Designing a minibinder for a Bacillota zinc hydrolase

The surface covered by this 94-residue minibinder combines a hydrophobic patch of strands with an acidic helical stretch and exposed backbone. It belongs to a Bacillota zinc-dependent hydrolase with the beta-lactamase fold. All structures and effects here are computed, with no experimental confirmation.

Target sequence: MKLKWWGHAAFQITSEDGLKILTDPYDDQVGYKPIVEEVDLVTVSHDHFDHNAVDILPGNPEVFRKTGTFDYKGIKIKGVKSYHDKAGGQERGENIIFTVEVDGFRVCHLGDLGHLPDEALIKQIGDIDILLTPVGGTFTIDHEEAYQTTRILNPSIIVPMHFKTEVLTFDISGVERFTDHFPPEQVQVIGDSEINIKKLPDKQVICVLDYH

Starting binder: QSSSASLLGLLLALGFEFDFNEEALSNPKGRRQRRYINLRGLLKHYGDDLDEESRELIERFIEAKSDDEFSPEELARLFDIYQSIMEKVAAASQ

Each variant is built on the best design so far and compared with it. Residues are the binder's unless marked as the target's.

1. What does Arg34Val + Asn38Phe + Tyr46Arg + Val89His do? Predicted affinity decreases. In helix 3, Val34 and Phe38 cannot make the side-chain hydrogen bonds that Arg34 and Asn38 offer the backbone of target Val189, Ile190 and Val187. Arg46 gains a salt bridge to target Glu185, but His89 loses contact with that residue. The lost bonds may outweigh the gain.

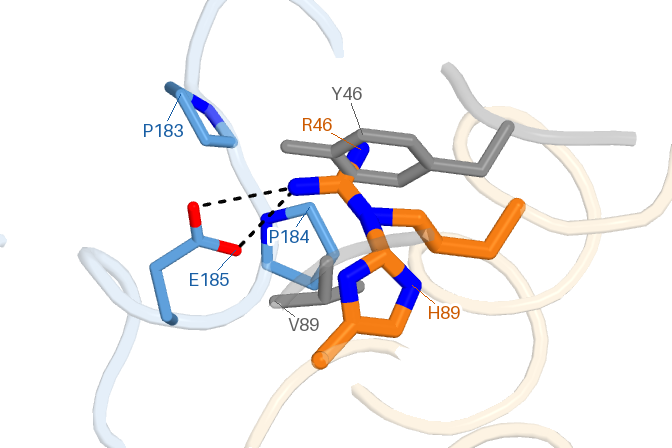
Tyr46Arg and Val89His near target Pro184 and Glu185, with old side chains gray, new ones orange and target residues blue. Each close-up shows one of several predicted models, with close polar atoms joined by dashes; some don't hold up in repeat predictions, and the text doesn't count them.

2. How does Glu17Arg + Ala24Asp + Gly41Phe + Tyr46Phe fare? Predicted affinity is far lower, and the binder cannot be placed reliably. Phe46 lacks the hydroxyl that bonds to target Glu185, and loop residue 17 reverses charge beside target Gln188 and Pro201. Asp24 might also repel target Asp192, while Phe41 might crowd target Pro184.

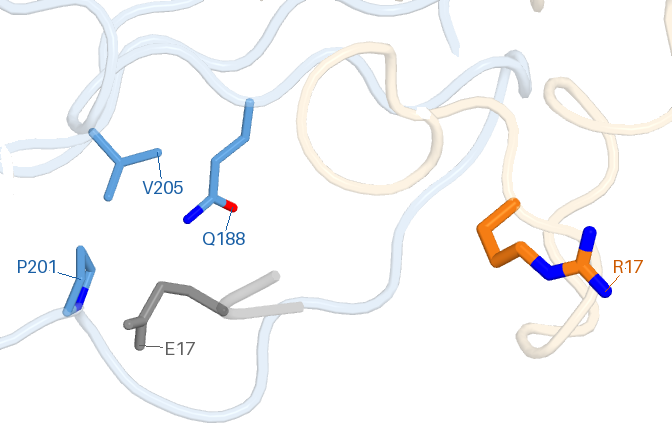
Glu17Arg overlaid on the earlier pose, near target Gln188, Pro201 and Val205.

3. What follows from Asn27Leu + Arg34Pro? The pair is predicted to diminish binding greatly, leaving the pose uncertain. Both original residues hydrogen-bond to the backbone of target residues 189–191, which neither new side chain can do. Proline may also distort helix 3.

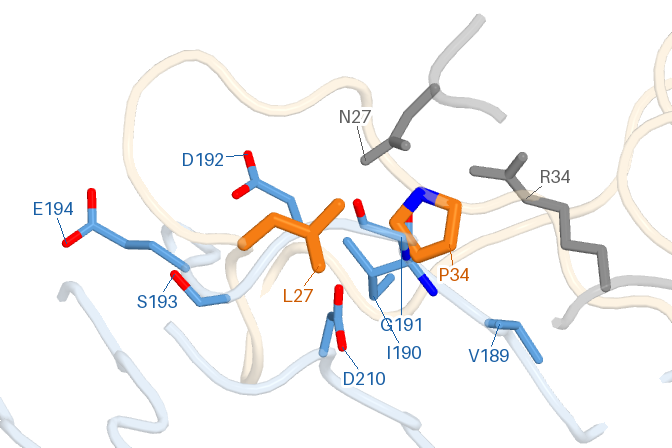
Arg34Pro and Asn27Leu overlaid on the earlier pose, near target Val189, Ile190 and Gly191.

4. What happens with Leu14Phe + Gly15Asn? Predicted affinity increases, and this becomes the best design so far. In helix 1, Phe14 rests against target Pro184 and Glu185, where leucine had no stable contact. Asn15 retains the backbone hydrogen bond to target Gln188. Gln33 and His45 also gain packing, so broader coverage may explain the result.

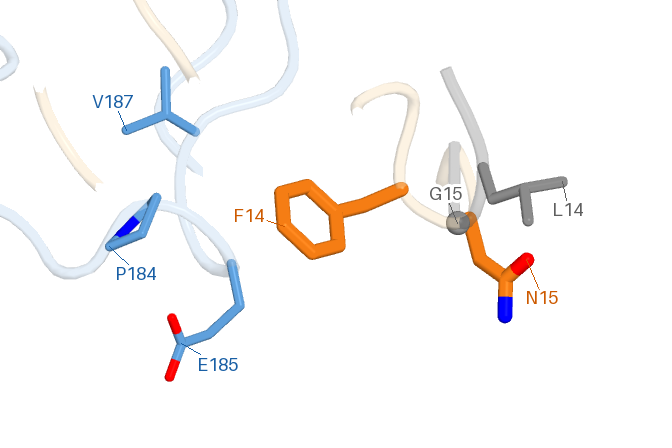
Leu14Phe and Gly15Asn near target Pro184, Glu185 and Val187.

5. How does Arg40Gln + Tyr46Asp affect binding? It is expected to reduce affinity sharply, and no dependable pose emerges. Gln40 gives up the charge that pairs with target Asp180. Asp46 removes the ring lying on target Pro184 and probably repels target Glu185.

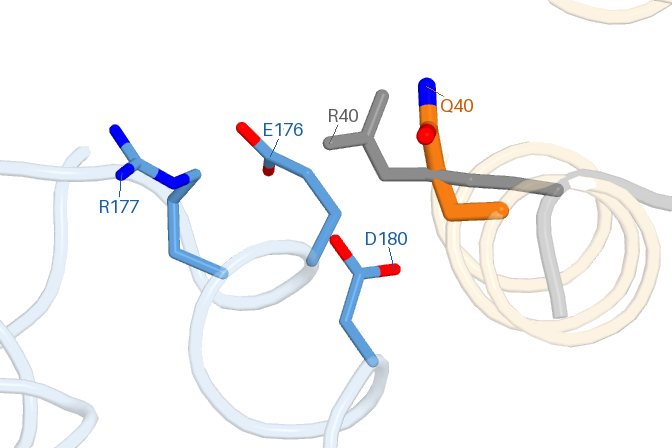
Arg40Gln overlaid on the earlier pose, near target Glu176, Arg177 and Asp180.

6. What comes of Gly41Ser + Lys44Arg + Phe79Ala + Ser93Arg? The set is predicted to boost binding and is carried forward. Ser41 adds hydrogen bonds to the backbone of target Thr179 and Phe182. Arg44 and, from helix 5, Arg93 form salt bridges with target Asp180 and Glu185, respectively. Position 79 stays off the interface. Tyr82 and Met86 now meet target Pro184, while Phe14 loses its contacts. The polar additions plausibly help, though none is tested alone.

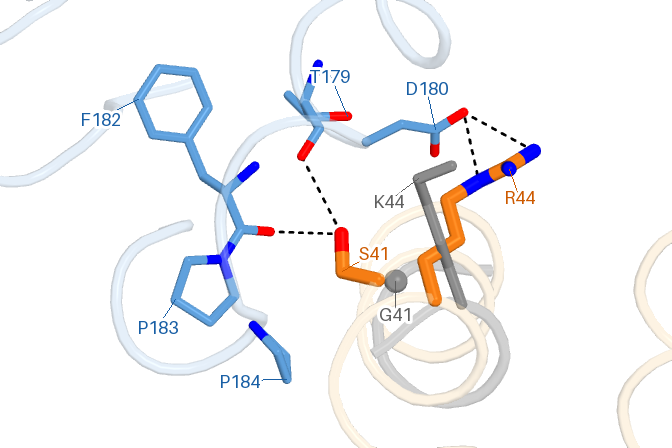
Gly41Ser and Lys44Arg near target Thr179, Asp180, Phe182 and Pro184.

7. What does Phe20Trp + Asn27Asp bring? Predicted affinity decreases steeply, with the binder's placement unresolved. Tryptophan may be too bulky for the loop position against target Ile190 and Ile195. Asp27 loses the amide that can donate a hydrogen bond to target Gly191 and adds charge near an acidic loop.

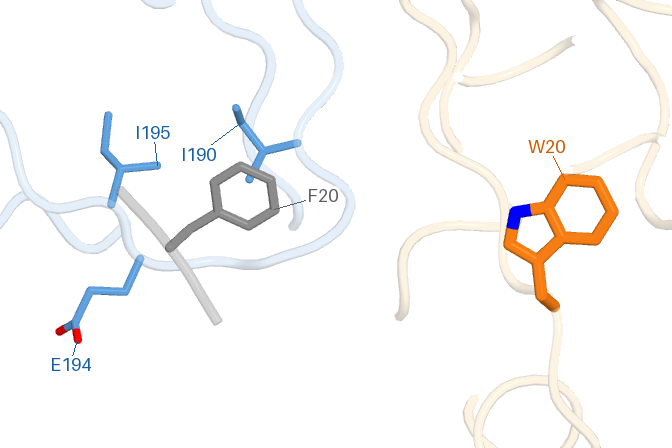
Phe20Trp overlaid on the earlier pose, near target Ile190, Glu194 and Ile195.

8. Where does Glu17Gln + Arg34Glu + Arg44Gln + Met86Val lead? Predicted affinity is much lower, without a trustworthy pose. Glu34 cannot donate hydrogen bonds to target backbone carbonyls, and Gln44 cannot form the salt bridge to target Asp180. The shorter Val86 may miss target Pro184, while Gln17 could in principle keep its backbone bond.

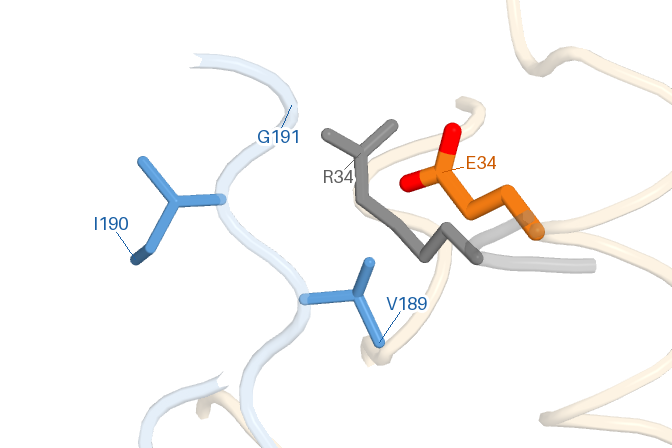
Arg34Glu overlaid on the earlier pose, near target Val189, Ile190 and Gly191.

9. What about Arg34Trp + Tyr36Asn + Asn38Met + Arg93Lys? This variant is expected to reduce affinity substantially. Trp34 loses the bonds to the backbone of target Val189 and Ile190, Asn36 only grazes target Glu176, and Lys93 touches target Glu185 without a salt bridge. Met38 nestles against target Pro184, Val187 and Val189, apparently too little to compensate.

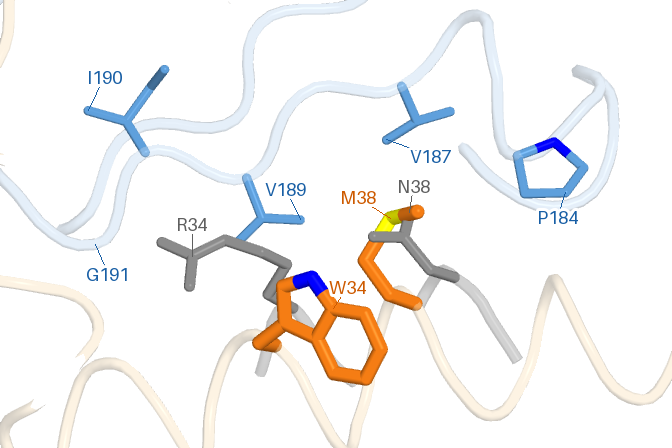
Asn38Met and Arg34Trp near target Pro184, Val187 and Val189.

10. How does the binder respond to Lys29Asn + Arg93Asp? Predicted affinity decreases markedly, and the pose becomes unreliable. Lys29, in helix 3, pairs with target Glu166 and Asp210, and Arg93 with target Glu185. Neutralizing one and reversing the other probably spoils the charge match.

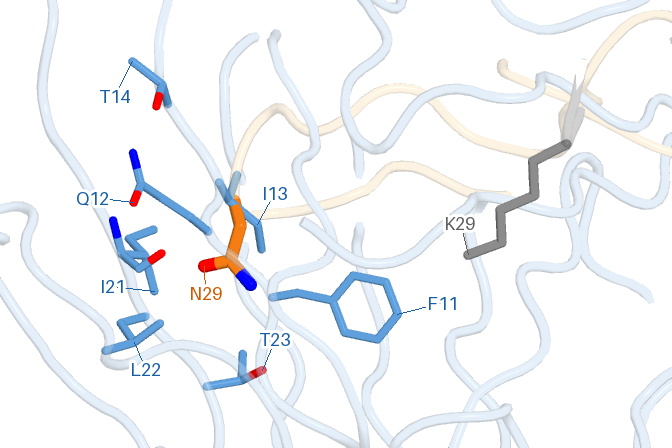
Lys29Asn overlaid on the earlier pose, with target residues including Phe11, Ile13 and Leu22.

11. What is the effect of Leu11Phe + Gly30Val + Asp49Gln + Ala64Ser? It is expected to enhance affinity and becomes the best design so far. In helix 3, Val30 lies against target Gly191, which Gly30 only brushed. The other mutated positions make no lasting contact, and Asn27 loses its bond to target Gly191. The contacts alone do not clearly explain the gain.

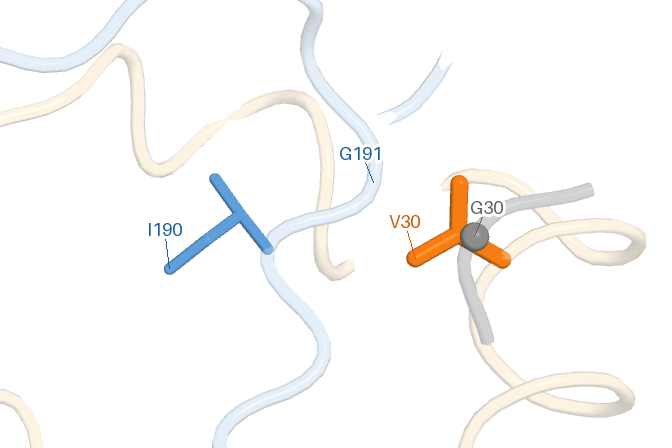
Gly30Val near target Ile190 and Gly191.

12. What results from Asp19Asn + Lys29Phe + Arg34Tyr + Arg44His? The combination is predicted to diminish binding severely. Loop residue 19 loses its salt bridge to target Lys198 and its backbone pairing with target Asn196. Phe29 trades the salt bridge to target Glu166 for broader packing, and His44 drops a hydrogen bond to target Asp180. Tyr34 preserves arginine's contacts with target Val189, so the cause may lie with the other mutations.

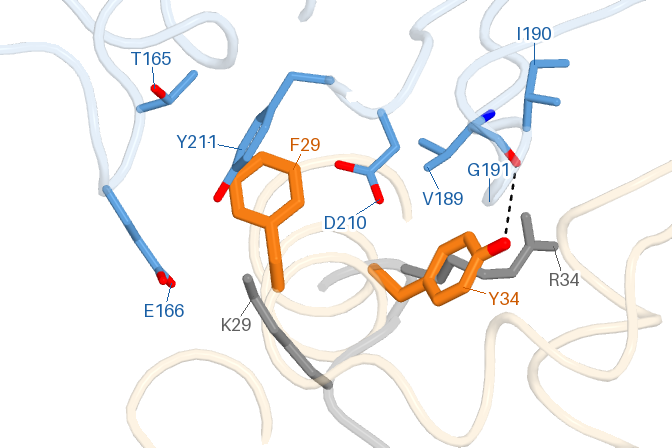
Lys29Phe and Arg34Tyr near target Glu166, Val189 and Tyr211, with the old binder overlaid on the new pose.

13. How does Phe18His + Ala24Leu + Arg40Ala + Tyr46Lys compare? Predicted affinity is far lower, and no pose is convincing. Loop residue Phe18 sits among target Ile157, Ile195, Ile197, Val205 and Cys207, a nonpolar setting that probably suits histidine poorly. Arg40's salt bridge and Tyr46's ring also disappear, while Leu24 adds bulk near target Gly191.

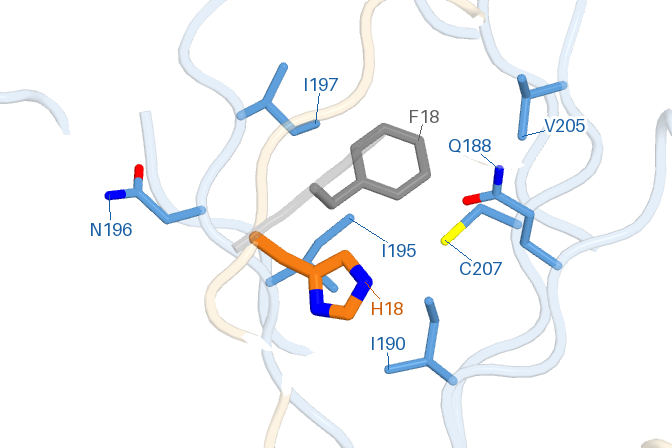
Phe18His overlaid on the earlier pose, near target Ile195, Ile197, Val205 and Cys207.

14. What does Phe20Tyr + Asn38Lys change? Predicted affinity is essentially unchanged, and the pair is not kept. Lys38 hydrogen-bonds to the backbone of target Pro184 and Val187, which Asn38 now only skims. Tyr20 loses the packing against target Ile190 and Ile195, and Glu17 loses its bond to target Gln188. Gains and losses may cancel.

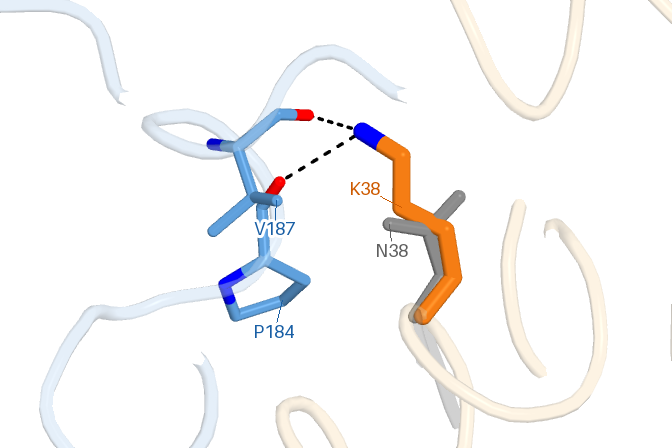
Asn38Lys near target Pro184 and Val187.

15. What happens with Ser41Gln + Tyr46Ile? The pair is expected to reduce affinity heavily, leaving the binder's position in doubt. Glutamine may be too long for serine's place against the backbone of target Thr179 and Phe182. Ile46 has neither the ring that covers target Pro183 and Pro184 nor the hydroxyl for target Glu185.

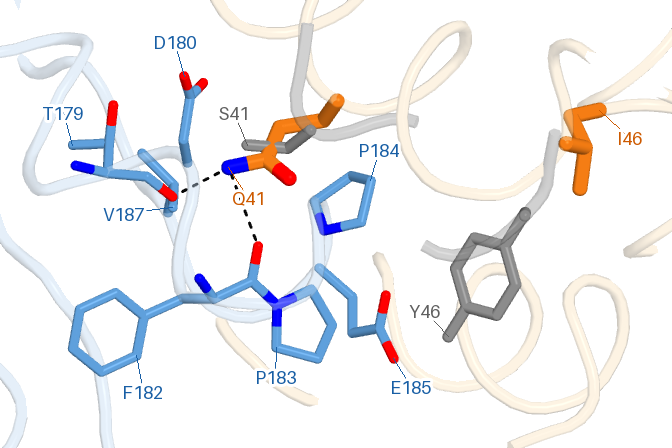
Ser41Gln and Tyr46Ile overlaid on the earlier pose, near target Thr179, Phe182, Pro184 and Glu185.

Variant 11, which also carries the mutations of variants 4 and 6, is the best overall. Its predicted affinity is far higher than the starting binder's, and its interface is modelled with confidence.

Final binder: QSSSASLLGLFLAFNFEFDFNEEALSNPKVRRQRRYINLRSLLRHYGDQLDEESRELIERFIESKSDDEFSPEELARLADIYQSIMEKVAAARQ

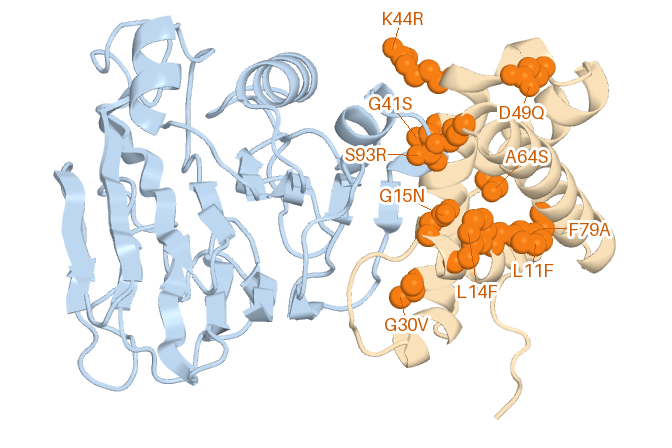
The final complex, with the target pale blue, the binder pale orange and side chains that differ from the start as orange spheres.

What does this target want from a binder? On the strands, the predictions favor Phe18 in the hydrophobic patch, Phe20 on target Ile190 and Ile195, and Asp19 beside target Lys198, with backbone bonds from positions 15, 17 and 19. Along helix 3, they favor Val30 and Ile37 for packing, and Arg34, a small polar Ser41 and His45 for bonding to target backbone. Tyr46 supplies both a ring for target Pro184 and a hydroxyl for target Glu185. Positive side chains at 29, 40, 44 and 93 suit the target's acidic residues.

The predictions argue against removing those charges, placing acids at 34, 46 or 93, making position 18 polar, or enlarging Ser41. Every variant replacing Arg34 or Tyr46 has lower predicted affinity. Because mutations always come in groups, each single-position preference remains an inference.